Designing a minibinder for RNA polymerase subunit G

The target is DNA-directed RNA polymerase subunit G from Fervidicoccus.

Target sequence: MTMTSLKFENLEISKISPSIIPSVFESIARSPAGLEVTFEFHAKMQLSYKEGEKLSLSISSQRLEPSGPSSLCGKATLYSIKQKEGKLIYLFSAGGLILRLSSPSQLEGLEVSTDYYFCIDMV

Starting binder sequence: QKIYYIDNFELYQYASEIAKKFLKKILKLFKEFKSNNKKGEEFKKELKKVLQKYLKKLEKKLKKNGDDDFYTISAIDMAYRIYEDFFDD

Predicted starting complex, target first:
């Protein structure tokens, strides 16, 4: 079993919009290093994300603890990795909600059909 | 501090369980097709059959429970999303 621990800092929310799933919103956040993270959250979670806010994302083979004033955590399955326009797109499903990473380079330690714990923490 | 664990959100739990089962079926089918060296078009057709079977079951449940069954509506939309995201560029 590969032990994986990834941390992405300084993700800034650039857009929040409704998802195709009722009462679900999609947030897009980008880092200075060129990582784009798209994640969904439900209106009833009462998470107050807005454009310009800074986030960090942690992905681990082991359970994570939230570390910010507002956090979304869960367990997600990496079900596909795609290569498009020089970027690698990592598609995770957190019980049907999206966690999508668009990375300019390969992220180490991630395997398709594998479950990971994640936390998105507001900083 | 507001902390949400997706696995513990009750509305999401029903839809999440169905989406997880559908995703496991997709990944098993993908592994079988890869082992048999079949082409993506044939795999996409078989996966669509799996999706349609799940949708038929969910649509029946929605008809029984009514149009305000947001649990079943969410599961339907999640199944479509996984199908589209898995294969589409």
């Amino acid at each position: 079993m590969t032990m994986t621990s990834l941390k992405f800092e300084n993700l800034e929310i650039s857009k929040i919009s409704p998802s195709i799933i009722p009462s679900v919103f999609e947030s897009i956040a980008r880092s200075p290093a060129g990582l784009e993270v798209t994640f969904e959250f439900h209106a009833k979670m009462q998470l107050s994300y807005k454009e310009g806010e800074k986030l960090s994302l942690s992905i681990s083979s082991q359970r994570l603890e939230p570390s910010g004033p507002s956090s979304l955590c869960g367990k997600a399955t990496l079900y596909s990795i795609k290569q498009k326009e020089g970027k690698l797109i990592y598609l995770f499903s957190a019980g049907g909600l999206i966690l999508r990473l668009s990375s300019p380079s390969q992220l180490e330690g991630l395997e398709v059909s594998t479950d990971y714990y994640f936390c998105i923490d507001m900083v | 501090q507001k902390i949400y664990y997706i696995d513990n959100f009750e509305l999401y739990q029903y839809a999440s369980e169905i989406a997880k089962k559908f995703l496991k079926k997709i990944l098993k089918l993908f592994k079988e097709f890869k082992s048999n060296n079949k082409k993506g078009e044939e795999f996409k057709k078989e996966l669509k059959k799996v999706l349609q079977k799940y949708l038929k079951k969910l649509e029946k449940k929605l008809k029984k429970n009514g149009d305000d069954d947001f649990y079943t509506i969410s599961a339907i939309d999640m199944a479509y999303r996984i199908y589209e995201d898995f294969f589409d560029d």

Every structure and every effect on binding described here comes from computer prediction rather than measurement.

Trial 1. What does Tyr4→Asn do in the binder's first strand?

Prediction: It is expected to hurt, and no reliable pose emerges. Tyr4 rests against target Met45 and Leu72 while its backbone pairs with Ser71 and Cys73. Small, polar asparagine probably cannot cover that hydrophobic patch. The starting sequence remains the working design.

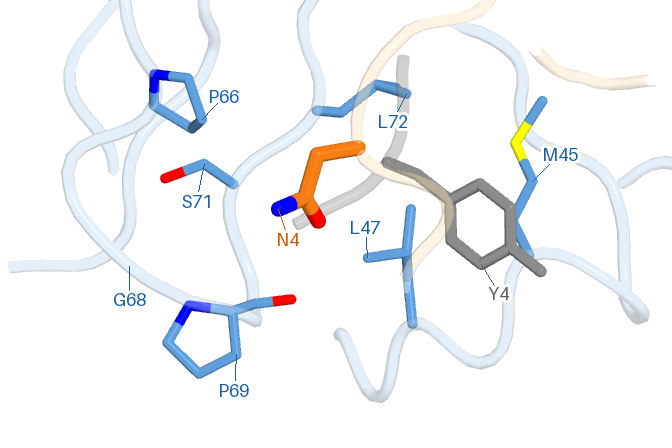
Tyr4→Asn near target Met45 and Leu72, with the old side chain gray, the new one orange and target residues blue. Only one of the repeated predictions is pictured each time, with dashes for its possible hydrogen bonds; only those that persist from model to model count as bonds in the text.

Trial 2. What about Asp7→Gln + Ala19→Val, in a loop and the first helix?

Prediction: The pair is predicted to boost binding and joins the working design. Asp7 grazed target Lys75, and the longer glutamine also brushes Cys73 and Gly74. Val19, like alanine, just reaches target Gly96. These faint contacts do not explain the gain, and neither substitution can be credited alone.

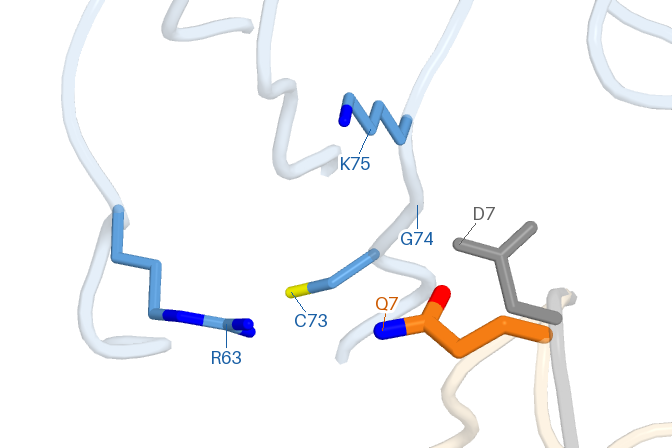
Asp7→Gln beside target Cys73, Gly74 and Lys75.

Trial 3. How does Asp77→Phe fare in the third helix?

Prediction: This is expected to be a stronger binder, so Phe77 is kept. Aspartate lay against target Ile21, while phenylalanine covers both Ile21 and Pro22. An aromatic ring likely suits this nonpolar loop better than a charge.

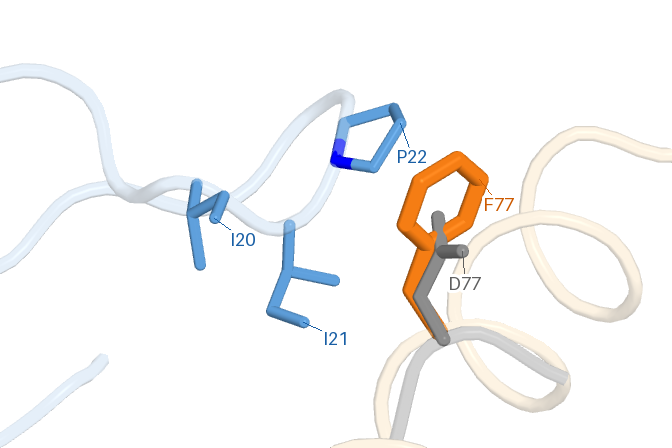
Asp77→Phe beside target Ile21 and Pro22.

Trial 4. What follows from Ser74→Thr in the same helix?

Prediction: The predicted effect is strongly negative, and serine stays. Ser74 skimmed target Ile21 and Pro22. Threonine presses on Ile21, and binder Ile6 loses contact with target Leu97. The added methyl group may disturb a close fit.

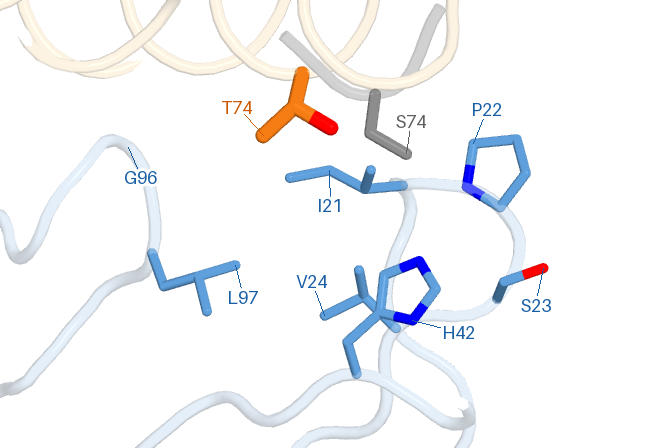
Ser74→Thr near target Ile21, Pro22 and Leu97.

Trial 5. What happens with Tyr4→Val + Phe77→Trp + Phe86→Tyr, in the first strand and third helix?

Prediction: The variant is predicted to bind far worse, with no dependable pose, and is dropped. The original rings lay on target Met45 and Leu72, Ile21 and Pro22, and Tyr79, respectively. Trial 1 makes the loss of Tyr4 a suspect, but the other substitutions could contribute.

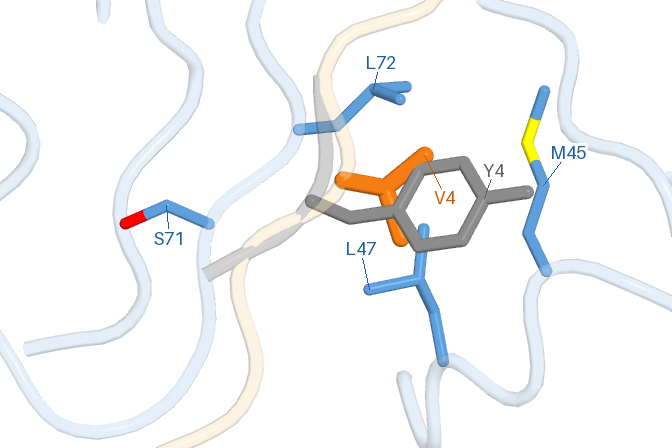
Tyr4→Val near target Met45 and Leu72.

Trial 6. What is the effect of Tyr5→Phe in the first strand?

Prediction: It is predicted to diminish binding sharply, leaving no credible pose, so tyrosine stays. Tyr5 sits against target Cys73. Phenylalanine lacks only the hydroxyl group, and that contact does not explain why its removal matters so much.

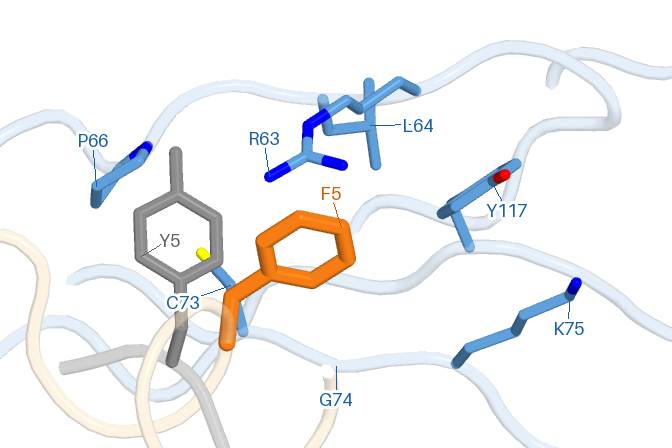
Tyr5→Phe near target Pro66 and Cys73.

Trial 7. How about Leu11→Val in the first helix?

Prediction: This is expected to be a much weaker binder and is set aside. Leu11 has no stable target contact, and valine only grazes target Lys44. Binder Ile6 and Met78 both lose target Leu97, so the effect may be indirect, perhaps because branched valine supports the helix less well.

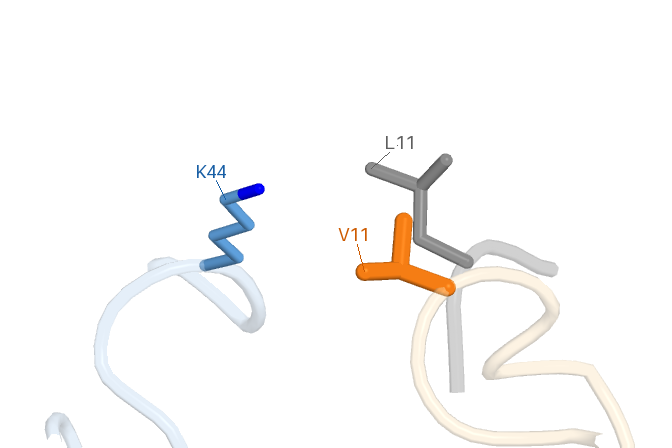
Leu11→Val near target Lys44.

Trial 8. What comes of Lys20→Asn + Ser35→Ala + Asp85→Gln, in the first and third helices?

Prediction: Together they are expected to help, and all are carried forward. Asn20 hydrogen-bonds to the backbone of target Gly95, which lysine hardly reached. Position 35 stays off the interface. Gln85 retains aspartate's hydrogen bond and packing with target Tyr79 but loses Leu91 and Lys82. Binder Ser74 also gains a hydrogen bond to target His42. The new bonds may account for the gain, though no substitution is isolated.

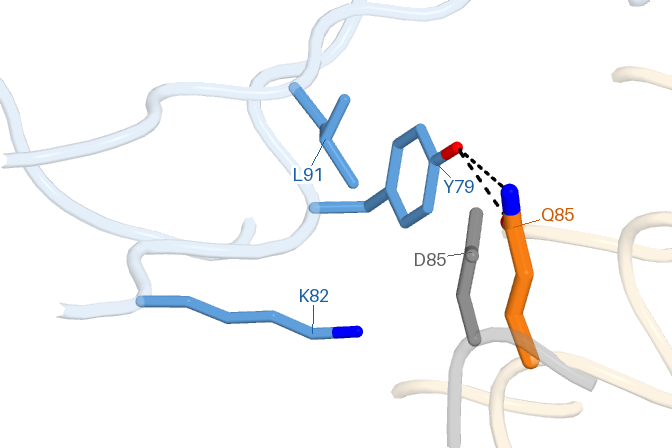
Asp85→Gln beside target Tyr79, Lys82 and Leu91.

Trial 9. What does Tyr4→Asn + Leu23→Val do in the first strand and first helix?

Prediction: It is predicted to bind much worse and is discarded. The binder shifts, and Asn4 merely brushes target Gln46, losing tyrosine's contact with Leu47 and the backbone pairing with Ser71 and Cys73. Val23 keeps target Thr77 but lacks leucine's reach to Tyr79. Both smaller side chains may contribute.

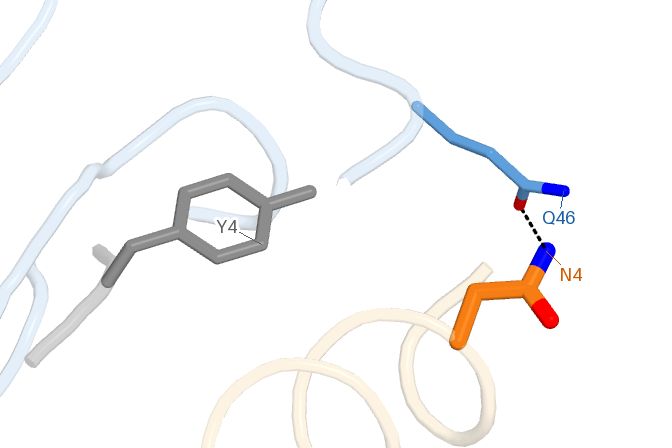
Tyr4→Asn near target Gln46, with the old binder laid onto the new pose.

Trial 10. How does Tyr71→Asp fare in the third helix?

Prediction: The predicted effect is negative, so Tyr71 remains. Its ring lay against target His42, whereas aspartate scarcely reaches His42 or Lys44. Binder Lys2 also loses its backbone pairing with target Pro69 and Ser71. A broad ring seems more useful here than a negative charge.

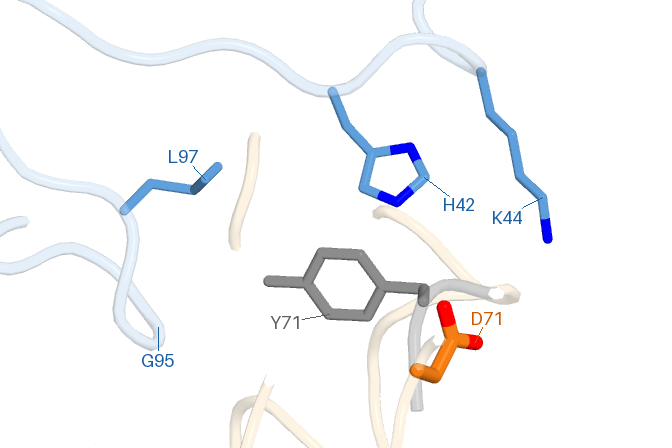
Tyr71→Asp near target His42 and Lys44.

Trial 11. What about Phe70→Leu, one position earlier?

Prediction: Binding is expected to stay about the same, and the working design is unchanged. Both side chains only skim target Ser23 and His42, suggesting that this ring contributes little.

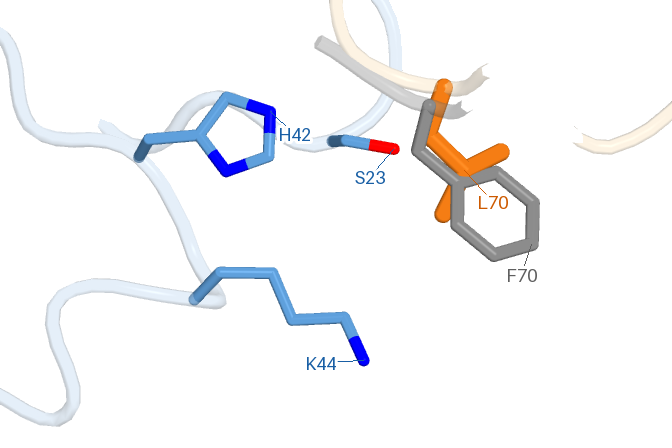
Phe70→Leu near target Ser23 and His42.

Trial 12. What happens with Asp88→Glu in the binder's tail?

Prediction: It is expected to hurt and is not kept. Asp88 had no lasting target contact, while Glu88 gains a backbone hydrogen bond with target Lys82. However, binder Tyr71 and Ser74 both lose target His42, which may outweigh the new bond.

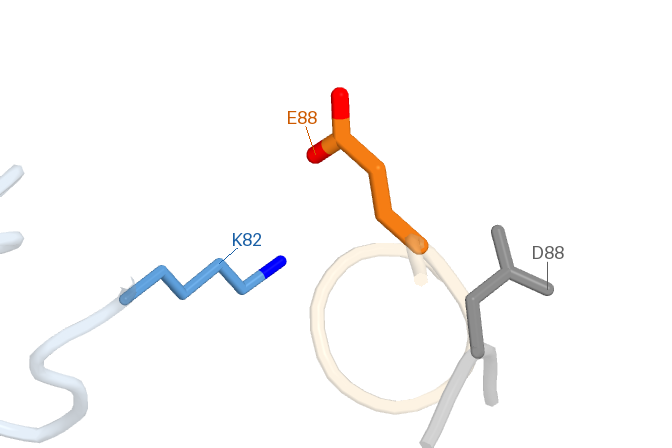
Asp88→Glu near target Lys82, with the old binder laid onto the new pose.

Trial 13. What follows from Ser16→Gly in the first helix?

Prediction: It is predicted to boost binding and enters the working design. Serine pressed on target Gly95, which glycine touches only lightly. Binder Tyr4 gains target Leu72, although binder Tyr5 and Ile6 lose target Pro66 and Leu97, respectively. Removing the side chain may let the helix settle more comfortably against the Gly95 loop.

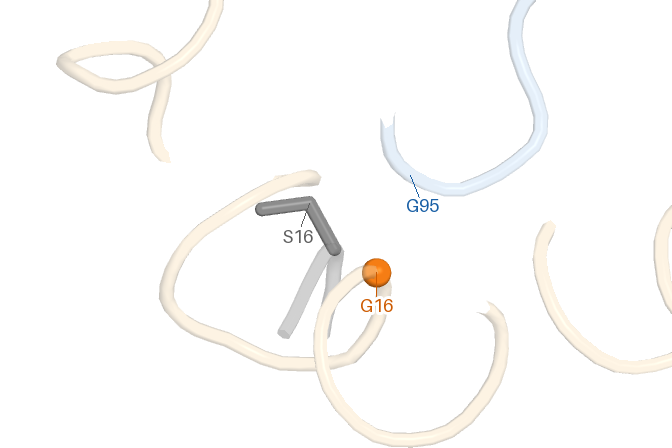
Ser16→Gly beside target Gly95.

Trial 14. What does Phe70→Asp do in the third helix?

Prediction: The predicted effect is roughly neutral, and Phe70 stays. Phenylalanine now has no persistent target contact, while aspartate forms a salt bridge with target Lys44. Such a charge pair may gain little over each partner's interaction with water.

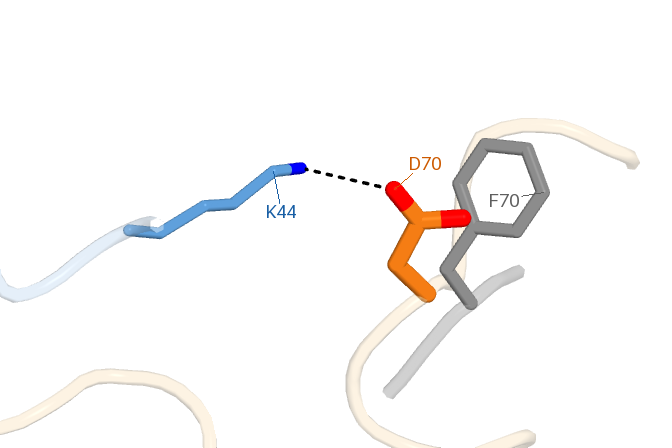
Phe70→Asp beside target Lys44.

Trial 15. How about Lys2→Glu + Lys24→Gly + Phe86→Tyr, in the first strand and the first and third helices?

Prediction: This is expected to be a far weaker binder and is left behind. The pose moves, and Glu2 loses lysine's backbone pairing with target Pro69 and Ser71. Gly24 gives up a hydrogen bond to target Thr77 and a salt bridge with Asp115. Tyr86 bonds to the backbone of target Tyr79, where phenylalanine packed. The lost anchors are plausible causes, but their effects cannot be separated.

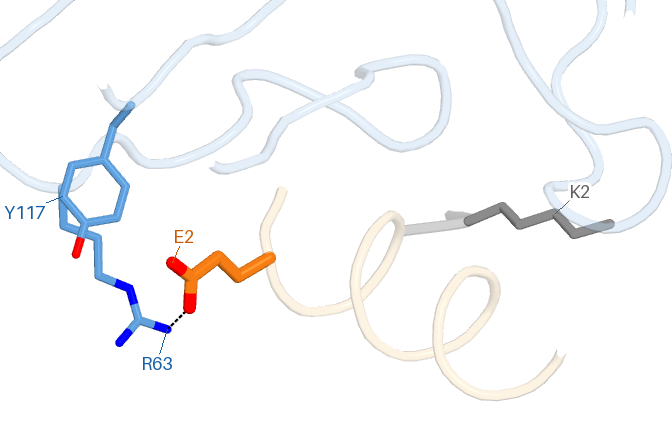
Lys2→Glu near target Arg63 and Tyr117, with the old binder laid onto the new pose.

Trial 16. How does Ser74→Thr fare in the third helix of the current working design?

Prediction: It is predicted to bind worse, so serine is retained. Ser74 now hydrogen-bonds to the backbone of target Pro22. Threonine loses that bond and only grazes Ile21, Pro22, Val24 and His42. As in trial 4, branching seems to fit poorly here.

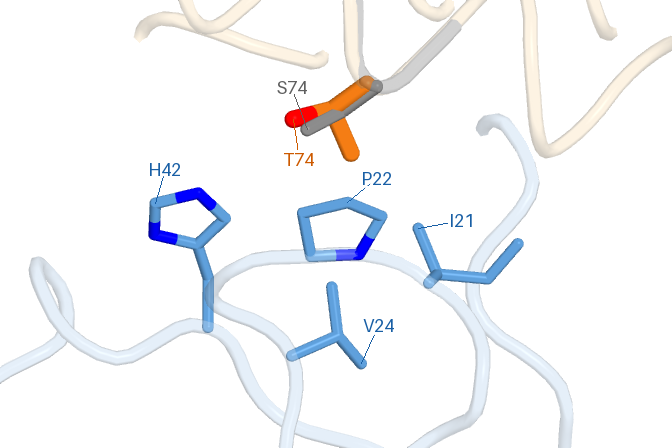
Ser74→Thr near target Ile21, Pro22, Val24 and His42.

The best design is the one from trial 13, carrying Asp7→Gln + Ser16→Gly + Ala19→Val + Lys20→Asn + Ser35→Ala + Asp77→Phe + Asp85→Gln. It is predicted to bind far better than the start, with a confidently modelled interface.

Final binder sequence: QKIYYIQNFELYQYAGEIVNKFLKKILKLFKEFKANNKKGEEFKKELKKVLQKYLKKLEKKLKKNGDDDFYTISAIFMAYRIYEQFFDD

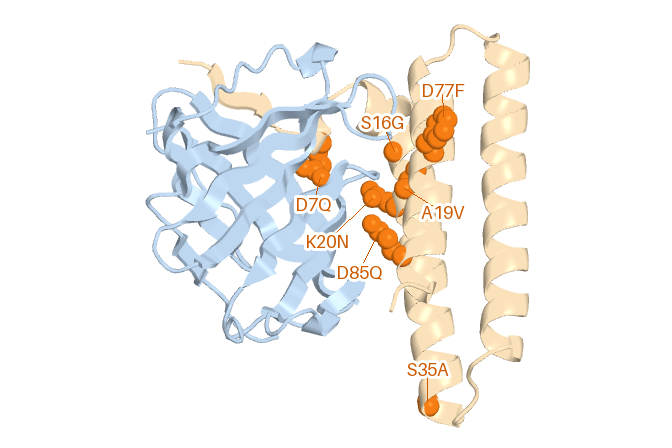
The whole final complex, with the target pale blue, the binder pale orange and side chains that differ from the start as orange spheres.

What does this target want from a binder? The predictions favor a strand whose backbone, at binder positions 2, 4 and 6, pairs with target Pro69, Ser71 and Cys73. They favor tyrosines at 4 and 5, with Tyr4 covering target Met45 and Leu72. In the first helix, glycine suits position 16, facing target Gly95, and leucine suits position 11. In the third helix, they favor a ring at 71 near target His42 and Lys44, a small serine at 74, and phenylalanine at 77 on target Pro22.

Other modelled contacts have less direct support. Binder Asn20 bonds to target Gly95, binder Lys24 and Arg81 form salt bridges with target Asp115 and Glu40, and binder Leu23, Leu27, Gln85 and Phe86 surround target Tyr79. Position 70 tolerates phenylalanine, leucine or aspartate.

The predictions argue against shrinking Tyr4, removing the hydroxyl of Tyr5, or placing valine at 11, aspartate at 71, threonine at 74 or glutamate at 88. They also caution that a new hydrogen bond or salt bridge need not improve the interface as a whole.